# A nanobody against a bacterial YoaB-like protein

The starting design was a 121-residue nanobody directed at a bacterial YoaB-like protein.

Target: MPDFFLFDKGPRPVAPFSHAVESDGWVILTGQMPTDPAAPDAPLPEGITAQTEQVLANLALILGELGLGLDHIVQCRAYLTEFERDYEAFNQAYLAHFEPARLPARTTVGVTALAVGALVEIDCVARRPDL

Starting nanobody: QVQLVETGGGLVQPGGSLRLSCTASGYTGNALTWNWVRQAPGKGLEWLSGIFIVSGRTYYVDSVKGRFTISRDNAKNTLYLQMNSLQPDDTAVYFCARGVGPRTEEYFQYWGQGTQVTVSS

Folding the sequences together gives this model.
């Protein structure tokens, strides 16, 4: 049976979903917005670089509750509302937080809009190491 | 290997100021933030402030907003905490730490040894 997680200290979602679902060592994380978990009603950080960092921090927070980190991510999907404008800066901010030899598989697409007026959303799949 | 070394602690009178420094060496992997945390005698860890290493965005716990200022010098790989209007209950060991986000001190991966700050009349 899969395990469904919603952490009190995790980012506050605006819709009904779990922060993560785990089955057989595979962890599927919900897409994260660049909201501040401690002040979810505050304005979003300005610009794609700051928003990308906040999204990655929110994913890492959820992973940390499971004893994992960004280095356990194996797949990401990134969604940008201003794809042509922001793609290069998004990649620079994203790349700063992954080891170059162990980059997750990734799809990045442009979308019409994201919740809360976000410029970026990222969901991911992580793999819990075998013992 | 990662090392974080704090300096700048000491004894100060109430209302006084101190500036703490933390110099980093080594690669921190996927750490996203650089933080100040303190531990008062007999108390648990209290996260105070953090800064995101790429964007430079800063965060503070409410109790220190307006009194403490976090900053960094990337050329020197050094984090600072300017502490003003110090009061006796600010007495603690102050640590710098790197981790994934502000207010996540349970999961910070890299810690300094700490520097003692004592506020006493």
């Amino acid at each position: 049976m899969p395990d469904f997680f919603l952490f009190d200290k995790g980012p506050r979602p605006v819709a009904p979903f779990s922060h993560a679902v785990e089955s057989d060592g595979w962890v599927i994380l919900t897409g994260q917005m660049p909201t501040d978990p401690a002040a979810p009603d505050a304005p979003l950080p300005e610009g794609i670089t700051a928003q990308t960092e906040q999204v990655l921090a929110n994913l890492a927070l959820i992973l940390g509750e499971l004893g994992l980190g960004l280095d356990h991510i194996v797949q990401c999907r990134a969604y940008l509302t201003e794809f042509e404008r922001d793609y290069e800066a998004f990649n620079q901010a994203y790349l700063a937080h992954f080891e170059p030899a162990r980059l997750p598989a990734r799809t990045t697409v442009g979308v019409t809009a994201l919740a809360v007026g976000a410029l970026v959303e990222i969901d991911c799949v992580a793999r819990r190491p075998d013992l | 290997q990662v090392q974080l070394v704090e300096t700048g602690g000491g004894l100060v009178q109430p209302g006084g100021s101190l500036r703490l420094s933390c110099t980093a060496s080594g690669y921190t992997g996927n750490a996203l933030t650089w933080n100040w945390v303190r531990q008062a005698p007999g108390k648990g860890l209290e996260w105070l402030s953090g800064i995101f290493i790429v964007s430079g965005r800063t965060y503070y716990v409410d109790s220190v907003k307006g009194r403490f200022t976090i900053s960094r010098d990337n050329a020197k790989n050094t984090l600072y905490l300017q502490m003003n209007s110090l009061q006796p209950d600010d007495t603690a060991v102050y640590f710098c730490a790197r981790g994934v986000g502000p207010r996540t001190e349970e999961y910070f991966q890299y810690w300094g040894q700490g520097t003692q700050v004592t506020v006493s009349s």

Residues are numbered sequentially along each chain, without an antibody scheme. All structures and effects were computed, and none was measured experimentally.

The nanobody lay across a largely helical surface. In CDR1, Leu32 rested against target Leu56, Ala57 and His97. CDR2 gathered around target Ala50 and Glu53. In CDR3, Arg103 and Glu106 formed salt bridges with target Asp36 and Lys9, respectively.

## S55W

When S55W was introduced into the starting design, the first reference, predicted binding declined sharply. Binder Ser55 had touched target Ala50 and hydrogen-bonded to target Glu53 through backbone and side chain. The candidate could not be placed reliably, suggesting that a bulky indole could not replace the small hydroxyl.

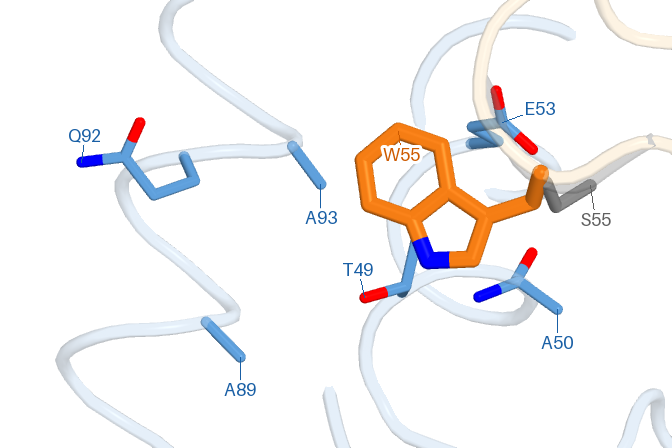
S55W laid onto the earlier pose, with the old side chain gray, the new one orange and target residues, including Ala50 and Glu53, blue. Throughout, dashed lines are the polar contacts of just the one model drawn; only those that persist from model to model count as bonds in the text.

## R103Q

The predicted effect of R103Q was reduced binding. Binder Arg103 had paired with target Asp36 and leaned on target Ala38. Glutamine is polar but uncharged, and the lost attraction may explain why the candidate's pose was uncertain.

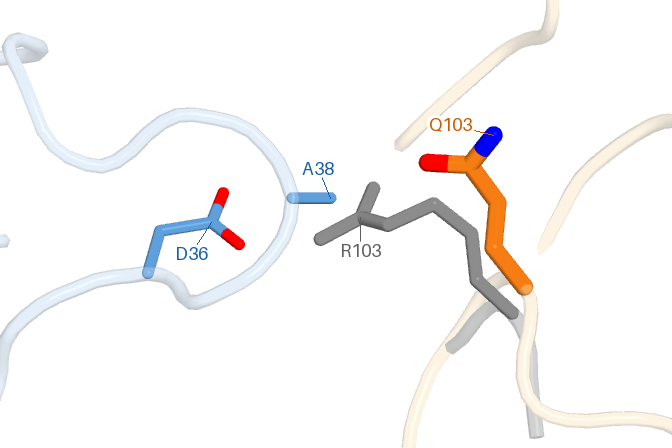
R103Q beside target Asp36 and Ala38.

## G29A

G29A was predicted to make little difference and was not kept. Binder Gly29 had grazed target Ala96, and alanine only brushed that residue and target His97. The added methyl apparently lay too far out to matter.

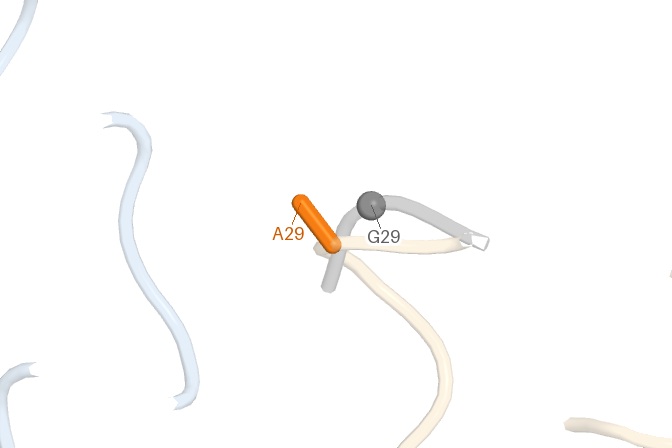
G29A, with no target residue close enough to draw.

## R57Y

Computed affinity improved with R57Y, which became the reference. Binder Arg57 had hydrogen-bonded to target Gln54 and the backbone of target Ala50. Tyrosine gave up those bonds and lay against target Pro45, Glu46 and Ala50, a surface that plausibly suited a flat ring. Elsewhere, binder Asn30 gained a hydrogen bond to the target Leu70 backbone, while binder Glu106 lost its salt bridge.

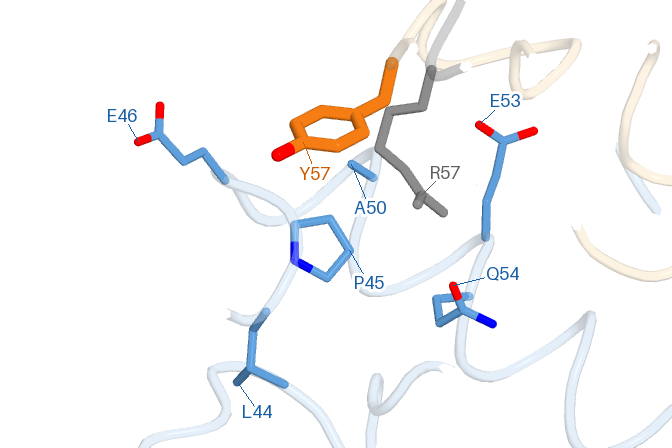
R57Y among target Pro45, Glu46, Ala50 and Gln54.

## Y27L

The Y27L candidate had far lower predicted affinity than the reference. Binder Tyr27, in CDR1, had only skimmed target Glu99, yet leucine left no dependable pose. So slight a contact did not explain the loss.

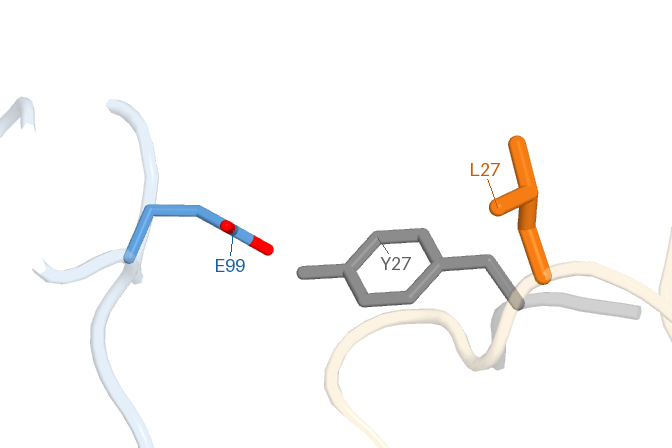
Y27L laid onto the earlier pose near target Glu99.

## Y27P

With Y27P, modelled binding also fell steeply, and the pose was again unresolved. Since side chains as different as leucine and proline were both costly, binder Tyr27 may have supported the shape of its own loop.

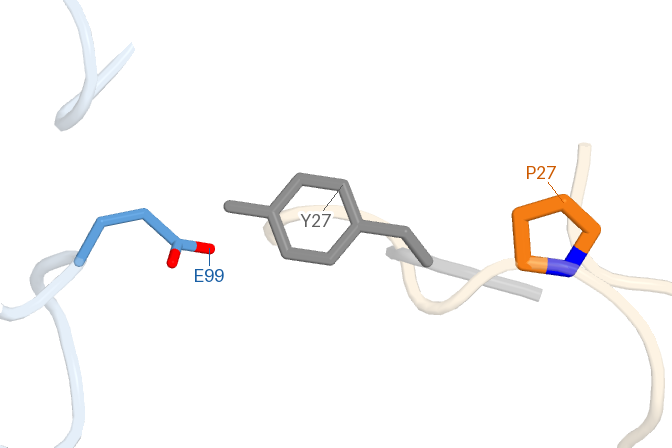
Y27P near target Glu99.

## I53P

The computed effect of I53P was stronger binding, and the change was carried forward. Binder Ile53 had rested on target His97, whereas proline only grazed target Glu53. Its binder neighbour Val54 exchanged contact with target Ala96 for target Thr49. Proline restricts the backbone and may have held CDR2 in a favorable shape.

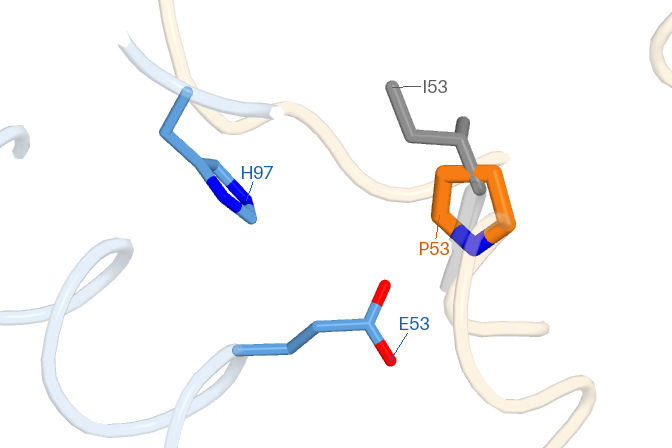
I53P with target Glu53 and His97.

## S55G

S55G was predicted to weaken binding greatly. Binder Ser55 had nestled against target Thr49 and Ala50 while bonding to target Glu53, and with glycine no reliable pose emerged. Smallness alone was evidently insufficient, perhaps because glycine lacks the hydroxyl and loosens the backbone.

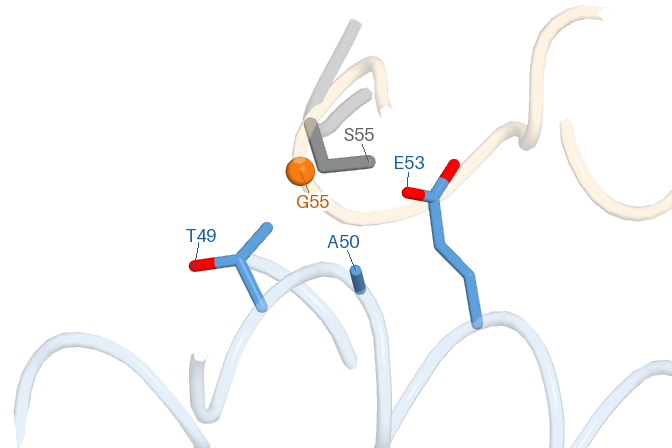
S55G laid onto the earlier pose beside target Thr49, Ala50 and Glu53.

## R103L

Expected affinity was severely compromised by R103L. Binder Arg103 had bridged to target Asp36 and touched target Ala38 and Ala39, but leucine made no lasting contact. A restored salt bridge at binder Glu106 did not compensate. As with glutamine, the result pointed to a need for a long, positively charged side chain.

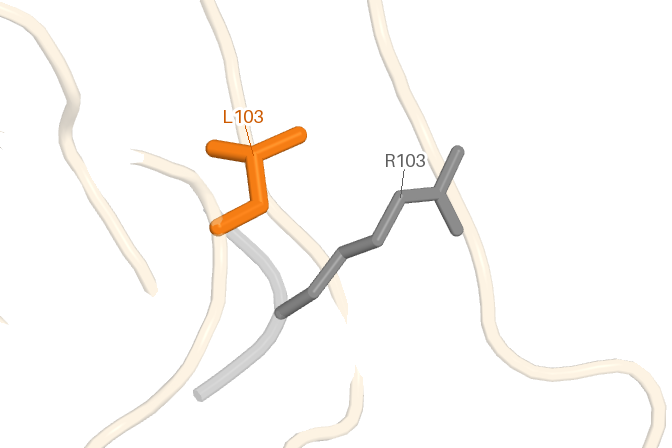
R103L, with the old binder laid onto the new pose and no target residue close enough to draw.

## Y107R

The Y107R candidate had lower predicted affinity than the reference. Binder Tyr107 had hydrogen-bonded to the target Lys9 backbone and lain against target Pro37, Ala38 and Leu61. Arginine retained target Leu61 and formed a salt bridge with target Glu65, which apparently did not repay the loss of the ring.

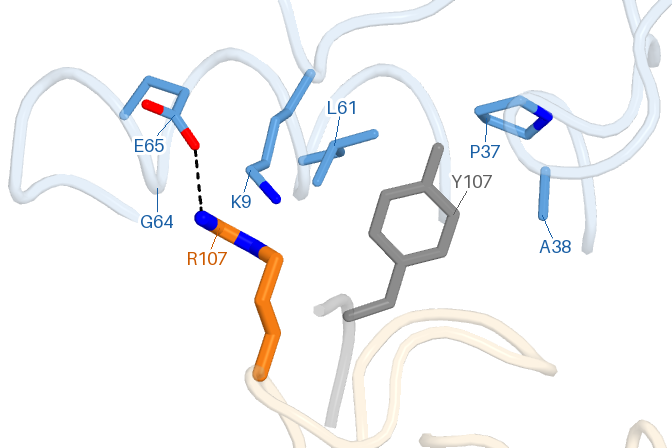
Y107R among target Lys9, Pro37, Ala38, Leu61 and Glu65.

## T104V

When T104V was introduced, predicted binding held steady, and the reference stood. Binder Thr104 had scarcely reached target Ala38, whereas valine met target Leu61 in a shifted pose. Binder Val100 lost its contact with that same leucine, one of several exchanges that seemed to cancel out.

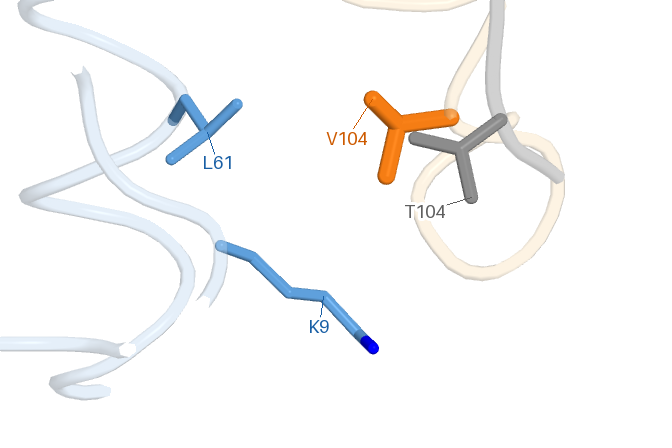
T104V near target Lys9 and Leu61, with the old binder laid onto the new pose.

## N30S

The modelled effect of N30S was improved binding, and the change was kept. Binder Asn30 had touched target Gly69 and bonded to the target Leu70 backbone. Serine instead sat against target His97, and the pose shifted. Binder Ala31 gained a backbone-to-backbone hydrogen bond with target Ala96, and binder Tyr59 bonded to target Gln54. The benefit probably came from this reseating.

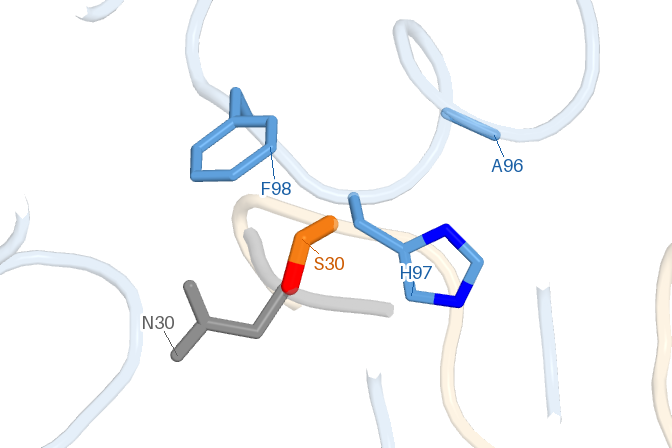
N30S near target Ala96, His97 and Phe98, with the old binder laid onto the new pose.

## Y107H

Y107H was predicted to reduce binding. In this reference, binder Tyr107 covered target Leu61 and Gly64 and hydrogen-bonded to target Glu65. Histidine preserved all but the leucine contact, suggesting that the larger ring's hydrophobic reach mattered.

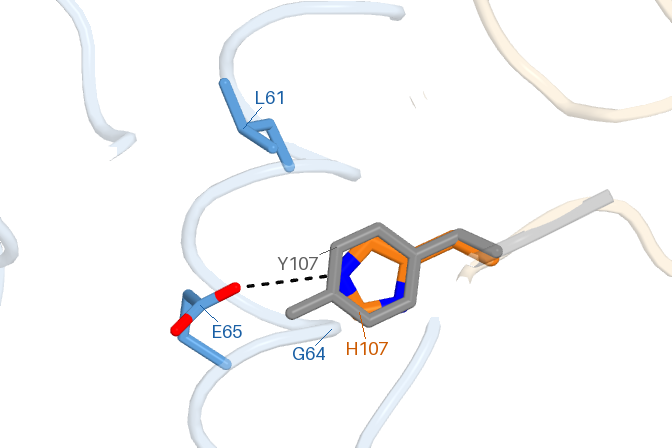
Y107H beside target Leu61, Gly64 and Glu65.

## S55Q

Computed affinity suffered heavily with S55Q. The close fit of binder Ser55 against target Thr49, Ala50 and Glu53 gave way to an uncertain pose. Glutamine can donate hydrogen bonds, but it was probably too long to reproduce serine's geometry.

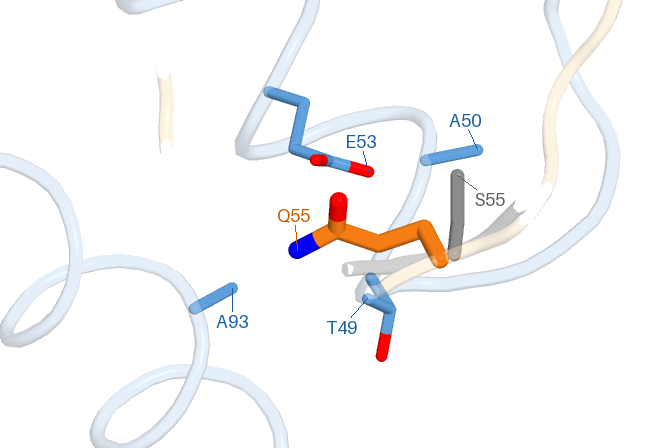
S55Q laid onto the earlier pose beside target Thr49, Ala50, Glu53 and Ala93.

## Y57M

The Y57M candidate had far lower modelled affinity than the reference. Like binder Tyr57, methionine touched target Pro45 and Ala50, so the contacts did not explain the drop. A flexible chain may have covered that surface less well than a rigid ring.

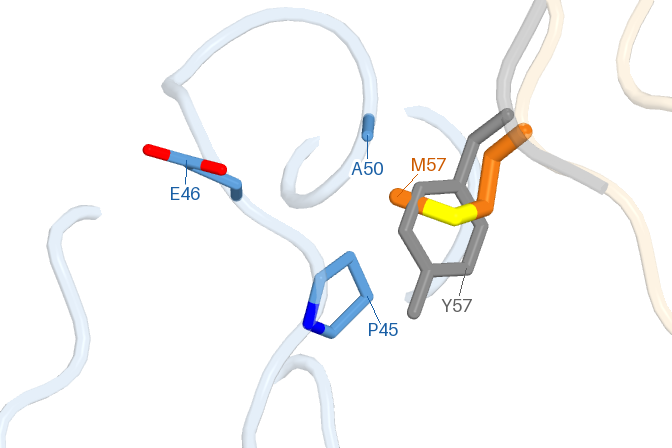
Y57M against target Pro45, Glu46 and Ala50.

## Y57F

When Y57F was introduced, predicted binding improved, and the change was retained. Binder Phe57 rested on target Pro45 and Ala50 just as tyrosine had. The tyrosine hydroxyl had made no hydrogen bond to the target, so removing it may have eased the cost of shedding water.

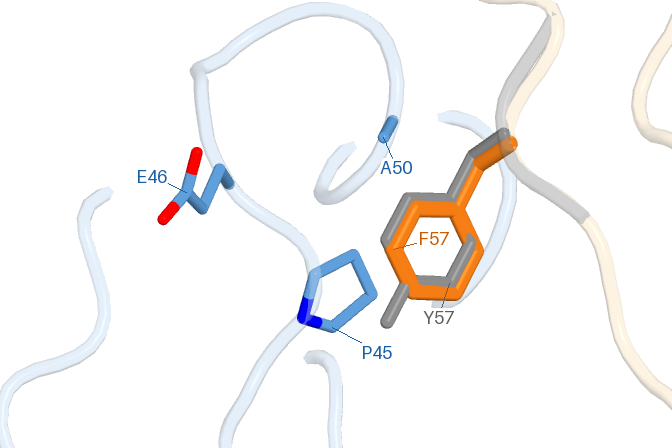
Y57F against target Pro45, Glu46 and Ala50.

## The final design

The best design combined R57F (by way of tyrosine), I53P and N30S. It was predicted to bind far better than the start, and its interface was modelled with confidence.

Final nanobody: QVQLVETGGGLVQPGGSLRLSCTASGYTGSALTWNWVRQAPGKGLEWLSGIFPVSGFTYYVDSVKGRFTISRDNAKNTLYLQMNSLQPDDTAVYFCARGVGPRTEEYFQYWGQGTQVTVSS

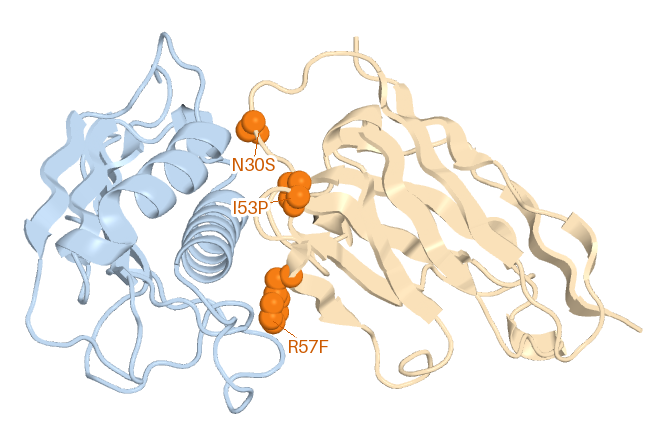
The whole final complex, with the target pale blue, the binder pale orange and the side chains that differ from the start as orange spheres.

## What the target wanted from a binder

The predictions favored a closely fitted CDR2. Binder position 55 called for serine, small and able to hydrogen-bond to target Glu53. Binder position 57 called for an aromatic ring against target Pro45 and Ala50, with phenylalanine the best of those tried. Binder Pro53 and Ser30 were also preferred, probably for their influence on loop shape and seating. In CDR3, the predictions favored Arg103 opposite target Asp36, and Tyr107 spanning target Leu61 and Glu65.

The same predictions argued against enlarging or removing the side chain of binder Ser55, neutralizing binder Arg103, giving up the ring at binder position 57, or exchanging binder Tyr107 for arginine or histidine. Light contact was no guarantee of freedom to substitute: binder Gly29 and Thr104 tolerated conservative changes, but binder Tyr27 accepted neither leucine nor proline.